How does a small protein take hold of a surface that is partly oily side chains and partly polar loop? Burying hydrophobic groups can pay, but the shapes have to match, and any polar group stripped of water needs a new partner. That is the problem posed by this site on a non-canonical purine NTP pyrophosphatase from Candidatus Blackburnbacteria.

The target sequence, which may be one domain of the protein, is: MKIDFITSNAAKVNLANERLAKYGVEVLQKPLPLYEIQSLDIIEVAKSKAEQALKFTSEPFIIEDSSMCIKSLNNFPGTLLKPVFDSLGDELILRLLKKGQDRSVTVISQLIYYPGKNKELKLFQGTYNGVLPNEPRGDNMRGWKVSRIFIPKNKDKTLAEMNDQEWQEFLDDFRQDDHFEKLGNWISEK

We start from this 65-residue minibinder with two helices: SKSEDEKLEKLRELMEAFQEYQRKVRKLLKEAKKNGFTAEEVRDELKKLARDFQEKVEKIMKKNS

The two are predicted to dock like this:
Amino acid sequence: MKIDFITSNAAKVNLANERLAKYGVEVLQKPLPLYEIQSLDIIEVAKSKAEQALKFTSEPFIIEDSSMCIKSLNNFPGTLLKPVFDSLGDELILRLLKKGQDRSVTVISQLIYYPGKNKELKLFQGTYNGVLPNEPRGDNMRGWKVSRIFIPKNKDKTLAEMNDQEWQEFLDDFRQDDHFEKLGNWISEK
Amino acid sequence: SKSEDEKLEKLRELMEAFQEYQRKVRKLLKEAKKNGFTAEEVRDELKKLARDFQEKVEKIMKKNS
Repeated sequence: MKIDFITSNAAKVNLANERLAKYGVEVLQKPLPLYEIQSLDIIEVAKSKAEQALKFTSEPFIIEDSSMCIKSLNNFPGTLLKPVFDSLGDELILRLLKKGQDRSVTVISQLIYYPGKNKELKLFQGTYNGVLPNEPRGDNMRGWKVSRIFIPKNKDKTLAEMNDQEWQEFLDDFRQDDHFEKLGNWISEK
Repeated sequence: SKSEDEKLEKLRELMEAFQEYQRKVRKLLKEAKKNGFTAEEVRDELKKLARDFQEKVEKIMKKNS
């Protein structure tokens, strides 16, 4: 089974294939010029992108949007994650936190799947709880903008610090909350 | 550095705009419940708030770029 991933980020496509290959799914990169609306609701952002993509293709596709919610900053940057990190990097946001503040963070990944003509969009959400380090660490982004500043719950390393074994353990630990695993399971139940 | 100070100020402005947008949404929803706004009226006001927020983000992002 082949599914287009509407993205210009090849690392996202590689990561999607890593999680979906066992379900007999091959993910292909398909960059399209989609406009991103600003909303507090990541589902609304994802649906807007999917509606735009339907003007360009009728083939099955996925779109992924991420939100980073820092508890002490009232969930900032939220859905502004991409423009903030693309323009300002991942270090300065850590300087918005004062010493002793709660460093809890939640990353929400919204996957929207178009199964093809005459079928409804499907939504799958990944939720990843963790904490922010005092400084960015690691050098392997693994296709996520947050990888240098996200320490998953019950881990002591950022995602970007993990070797392949630690990374696989992270994916296994969050399997029930992973949006690609949810998609793969849904496809396999048919 | 001075460039880092300008970026940090831009980030603080984005955070303040985001938090103000959150407050306006919460205020709208409270007023809608109190005053019996229709679902369409709420949706239209939410769209207006989202557009105002998007314009503010774009203006902040253009500063000193």

The structures and outcomes here all come from computed predictions, and no affinity has been measured. Every mutation is in the binder, and each design is built on the current lead and compared with it.

Assume Q19L is introduced in helix 1, where the glutamine hydrogen-bonds to the backbone of target L73. Is binding predicted to drop? No, it is predicted to stay about level. The leucine gives up the hydrogen bond and packs against target N74, probably a roughly even trade. We keep the starting design.

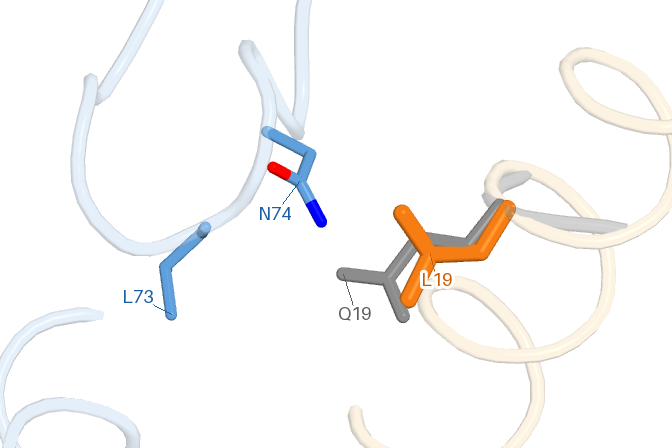
Q19L beside target L73 and N74, with the old side chain in gray, the new one in orange and target residues in blue. Only one of the repeated predictions is pictured each time, with dashes for its possible hydrogen bonds; only those that persist from model to model count as bonds in the text.

Now take L8F with F18H, both in helix 1. L8 rests on target R95, while F18 lies against target L40, N75, F76, P77, G78 and L80. For predicted binding, is this an upgrade or a downgrade? Neither; it is a sideways move, and we leave it. F8 adds target L96, but H18 keeps only L40 and F76. The binder also loses the salt bridge from E4 to target R95 and the Q19 hydrogen bond. A gain at one position may be masking a loss at the other.

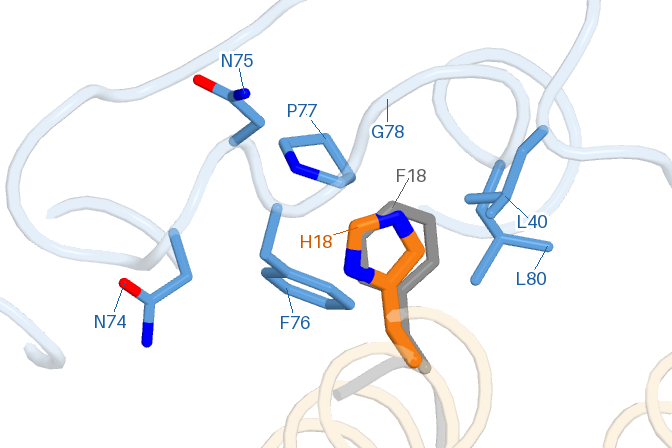
F18H with target L40, L80 and the loop from N74 to G78.

Evaluate L8F with Q19L, replacing the leucine on target R95 and the glutamine bonded to target L73: is the predicted binder better, worse or equivalent? Better. F8 covers both R95 and L96 on the target, and L19 packs on N74. Since Q19L alone made little difference, the ring's broader hydrophobic face is the likely help, though it may need L19 alongside it. Both mutations go into the current lead.

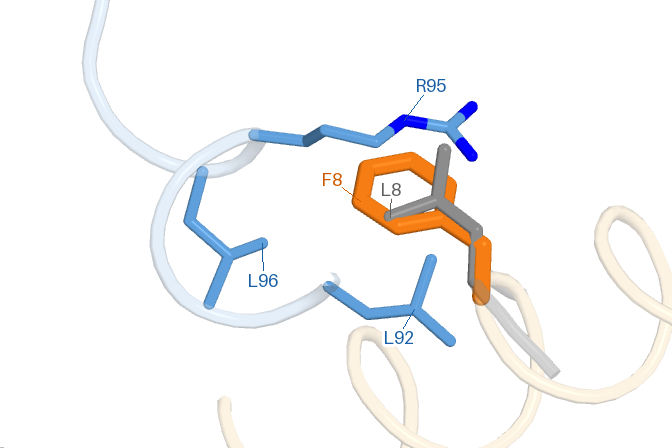
L8F with target L92, R95 and L96.

Suppose we make D5I and F18V in helix 1. D5 has no lasting contact with the target, and F18 spreads over the target's N75 to G78 loop, L40 and L80. Is binding predicted to fall? Yes, sharply. I5 makes no lasting contact either, V18 retains only target F76, and nearby contacts rearrange. Valine is probably too short to fill the ring's space, although the two mutations are not tested separately.

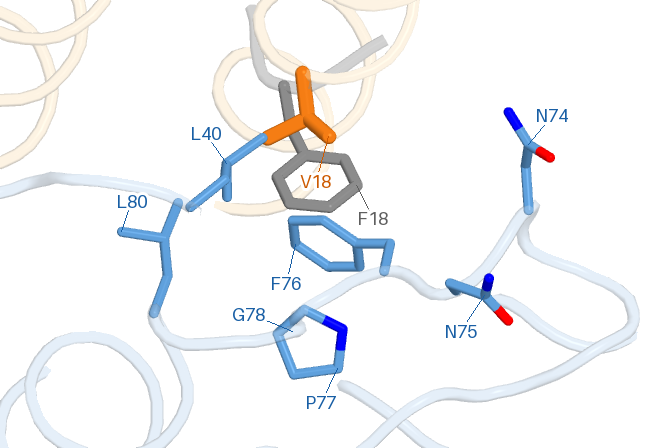
F18V with target L40, L80 and the loop from N74 to G78.

What about K7Y with L11W? In helix 1, K7 touches target L88, and L11 nestles among target F76, L88, L92, I93 and L96. Is the prediction an upgrade or a downgrade? A large downgrade. The model cannot place this binder with confidence, so we have no new contacts to read. Tryptophan may be too bulky for that hydrophobic cluster, but the tyrosine could share the blame.

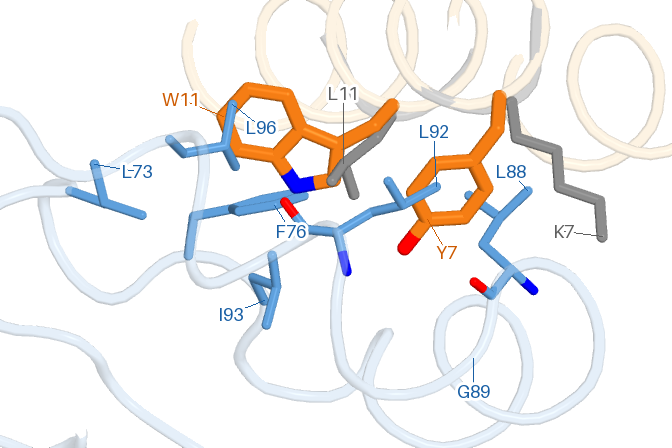
L11W and K7Y, laid onto the earlier design's pose, with target residues including F76, L88, L92, I93 and L96.

Consider Y21Q, which replaces a helix 1 tyrosine lying against target L40. Do we expect a better, worse or equivalent binder? The prediction is better. Q21 still touches L40, and binder F53 on helix 2 now reaches it too. Perhaps the slimmer side chain lets the two helices settle more closely around that leucine. The current lead now carries L8F, Q19L and Y21Q.

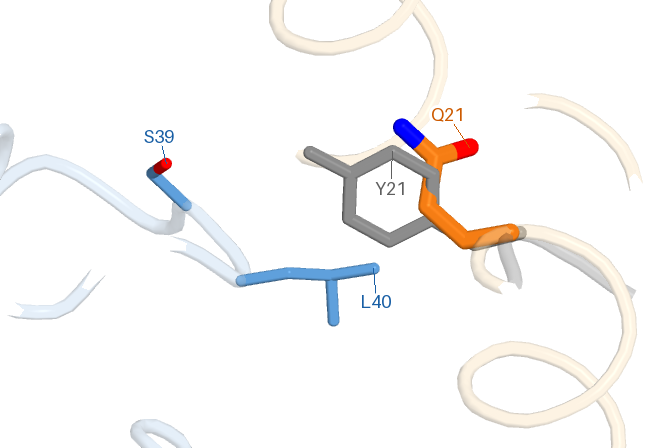
Y21Q with target S39 and L40.

Assume F8Y and F18D are introduced, changing the ring on target R95 and L96 and the ring on the target's N75 to G78 loop. Is binding predicted to drop? Yes, by a large margin. Y8 keeps the contacts F8 had, whereas D18 holds only target F76. That points to the aspartate, without isolating it: a short, charged side chain is a poor match for hydrophobic groups and backbone carbonyls.

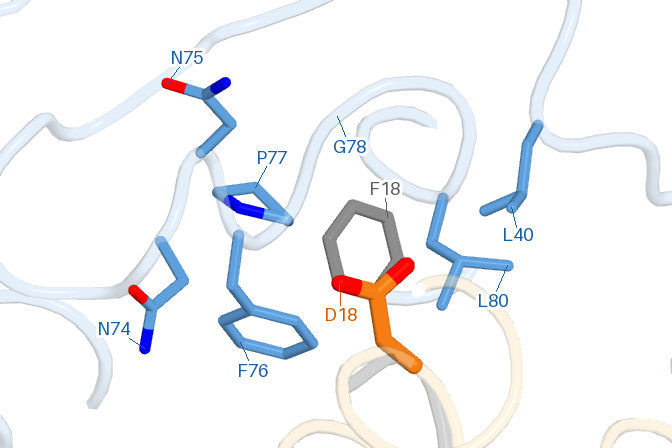
F18D with target L40, L80 and the loop from N74 to G78.

Over on helix 2, A50 just grazes target Q38. For predicted binding, is A50D an upgrade or a downgrade? Neither. D50 packs against target S39 and hydrogen-bonds to it, while binder Q54 loses its hydrogen bond to target Y35. One polar contact seems to offset the other, and the current lead stands.

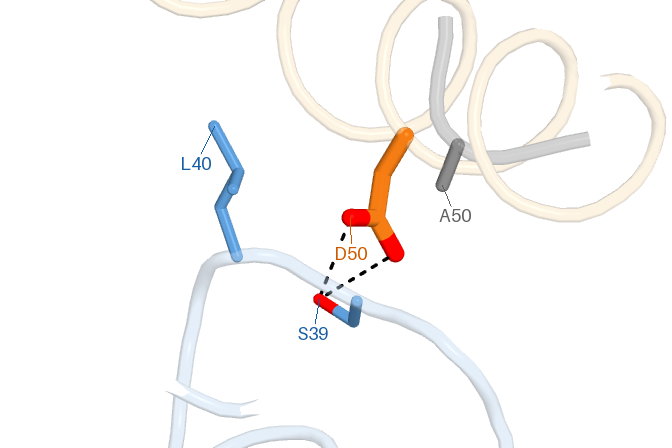
A50D with target S39 and L40.

Evaluate F18H on its own, again replacing the ring that spans the target's loop, L40 and L80. Is the predicted binder better, worse or equivalent? Worse. As before, H18 reaches only target L40 and F76, and the smaller, more polar ring probably covers this patch less well. This fits the idea that L8F masked the cost earlier, though the background now differs.

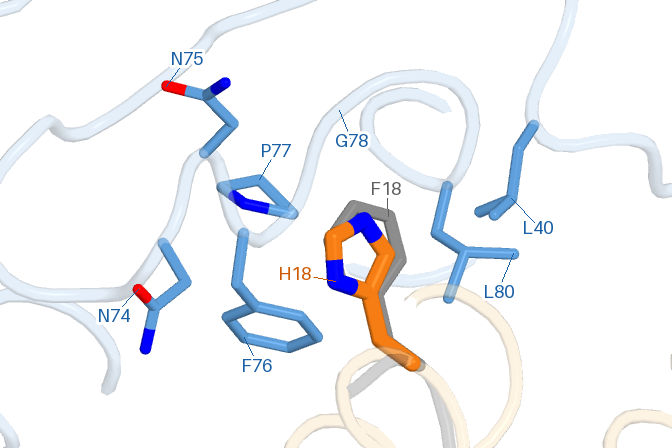
F18H with target L40, L80 and the loop from N74 to G78.

Suppose we make S65F at the binder's C-terminus, where the serine has no stable contact with the target. Is binding predicted to weaken? No, it stays about level in the model. The phenylalanine finds no stable partner either, and presumably a hydrophobic group earns nothing without a surface to bury. We keep the serine.

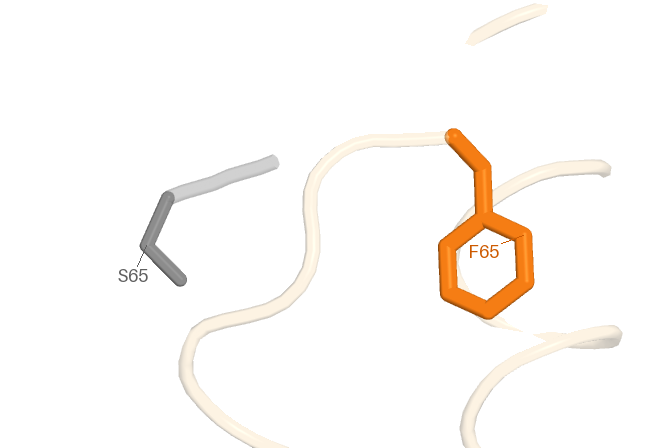
S65F, with the old binder laid onto the new pose and no target residue close enough to be drawn.

Take L11M with F18L. L11 sits in the cluster of target F76, L88, L92, I93 and L96, and F18 covers the neighboring loop. Is this a predicted upgrade or downgrade? A steep downgrade. M11 keeps the leucine's partners and adds target V84. L18 holds target L40, F76 and L80 but lets go of N75, P77 and G78, and binder K7 slips off target L92. Either mutation could be responsible, but staying hydrophobic is apparently not enough.

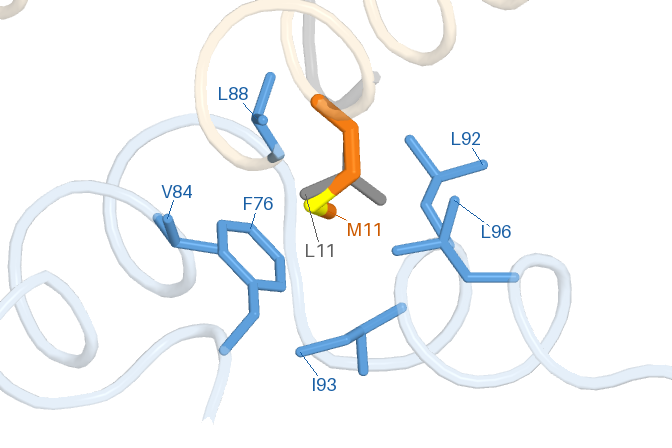
L11M with target F76, V84, L88, L92, I93 and L96.

On helix 2, F53 packs against target Q38, L40 and L80. Does F53Y give a better, worse or equivalent binder in the prediction? An equivalent one. Y53 keeps Q38 and L40 and trades L80 for target S39, while binder K7 loses target L92. The partly polar surroundings seem to accept a hydroxyl without rewarding it, so F53 stays.

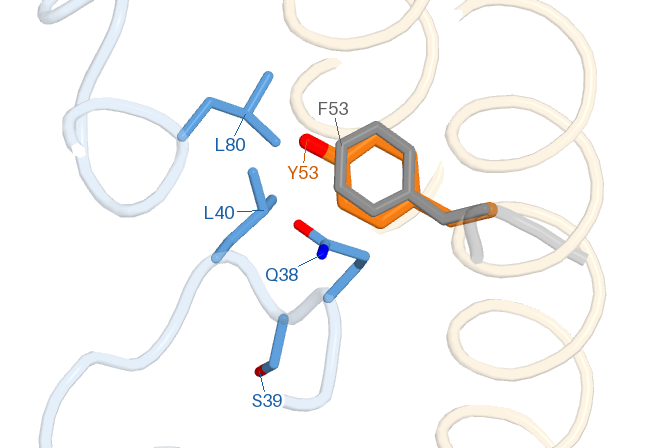
F53Y with target Q38, S39, L40 and L80.

Assume L11I and A50G are introduced, altering the leucine in the target's hydrophobic cluster and the alanine that brushes target Q38. Is binding predicted to drop? Yes. I11 keeps all the leucine's partners and adds target V84, and G50 still only brushes Q38, so the contacts do not explain the loss. Isoleucine's branching may fit less well, or glycine may loosen helix 2.

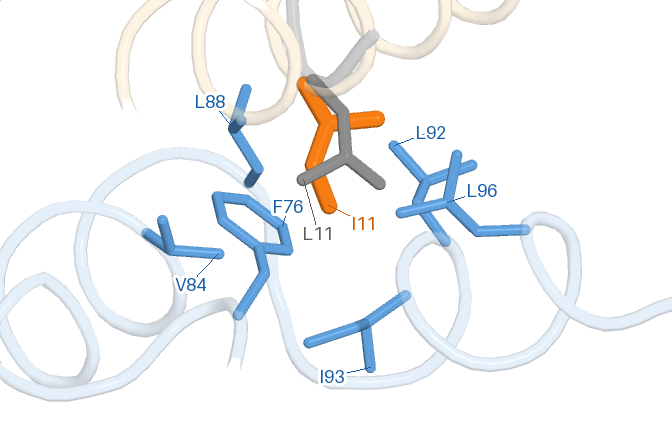
L11I with target F76, V84, L88, L92, I93 and L96.

Now pair F18Y, at the ring on the target's loop, with M61L, at a helix 2 methionine that scarcely reaches target P83 and S87. Upgrade or downgrade for predicted binding? A sideways move. Y18 preserves every contact of the phenylalanine and adds a hydrogen bond to the backbone of target N75, while L61 remains marginal. The full six-membered ring seems to be what matters, and the new bond may only repay the hydroxyl's loss of water. The current lead is unchanged.

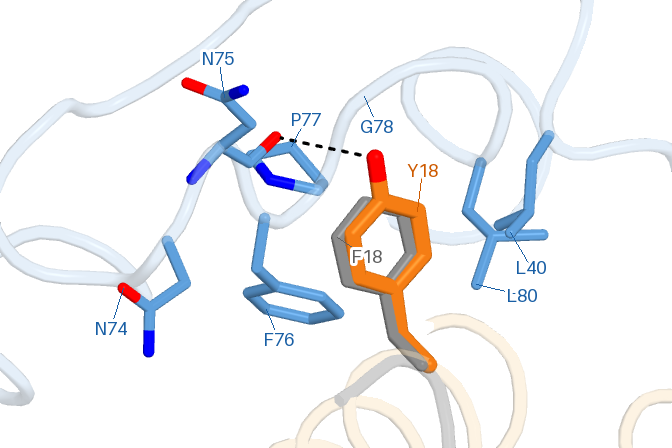
F18Y with target L40, L80 and the loop from N74 to G78.

Evaluate L14K, in helix 1, where the leucine's only steady partner is target F76. Is the predicted binder better, worse or equivalent? Far worse. No reliable placement on the target emerges. The leucine lies between L11 and F18 on the binding face, so lysine would probably force a charge into hydrophobic surroundings. A residue with few contacts can still matter greatly.

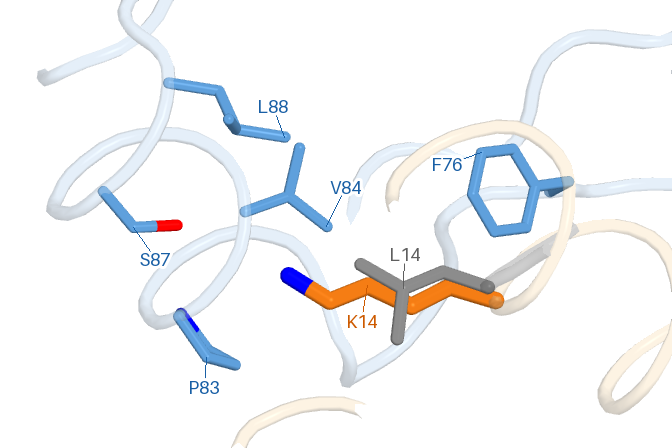
L14K with target F76, P83, V84, S87 and L88.

Suppose L11F is made alone, replacing the leucine among target F76, L88, L92, I93 and L96. Is binding predicted to fall? Yes, a long way. F11 gains target V84 but loses L92. Meanwhile binder F8 comes off target R95, and binder M15 comes off target L96. The ring seems to disturb its neighbors' packing. Since even designs with methionine or isoleucine here lose ground, the likely requirement is leucine's particular shape as well as its size.

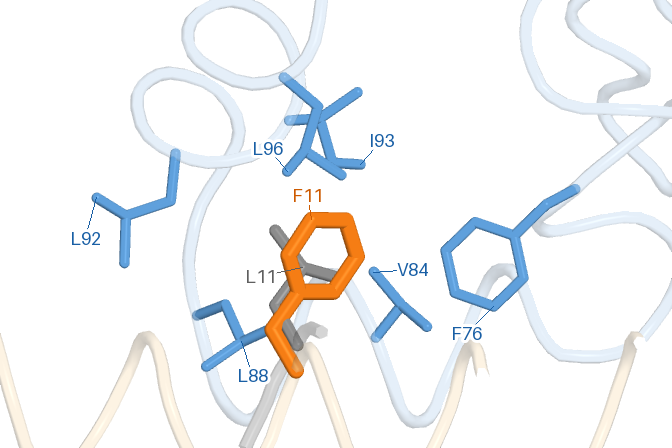
L11F with target F76, V84, L88, L92, I93 and L96.

Consider L14M with Q54L. L14 rests on target F76, while Q54, on helix 2, hydrogen-bonds to target Y35 and the backbone of target Q38. Is the prediction an upgrade or a downgrade? A large downgrade. M14 keeps F76 and adds target V84. L54 still packs on Q38, but its side chain cannot form hydrogen bonds. Binder E58 also loses its bond to Y35, and binder F53 leaves Q38. The broken polar network is a plausible cause, though methionine may fit poorly too.

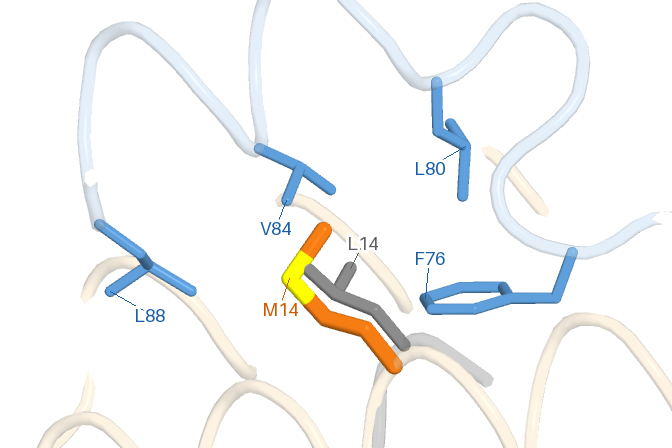
L14M with target F76, L80, V84 and L88.

The best design overall is the one carrying L8F, Q19L and Y21Q, which has a confidently modelled interface and is predicted to bind better than the start.

Its sequence is: SKSEDEKFEKLRELMEAFLEQQRKVRKLLKEAKKNGFTAEEVRDELKKLARDFQEKVEKIMKKNS

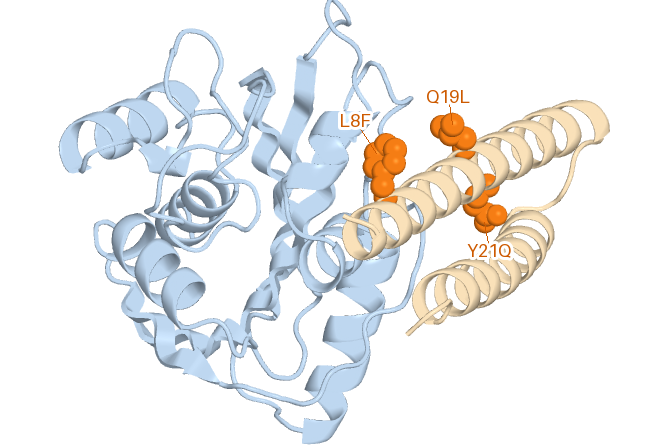
The final complex, with the target in pale blue, the binder in pale orange and the side chains that differ from the start as orange spheres.

So what does this target want? The predictions favor a closely fitted hydrophobic stripe along the binder's first helix. That means leucine at 11 in the cluster of target F76, L88, L92, I93 and L96, leucine at 14 against target F76, and phenylalanine or tyrosine at 18 across the target's N75 to G78 loop. At the ends of the stripe, they favor phenylalanine at 8 on target R95 and L96, in company with leucine at 19, and glutamine over tyrosine at 21 beside target L40.

On the second helix, the predictions support an aromatic ring at 53 and, less certainly, keeping Q54 and E58 as polar partners for target Y35. They argue against a larger ring at 11, a charge at 14, and smaller or charged side chains at 18. Nor do they reward contacts for their own sake: the designs that add a hydrogen bond at 18 or 50 only hold level, and those that reach target V84 from 11 or 14 all fall behind.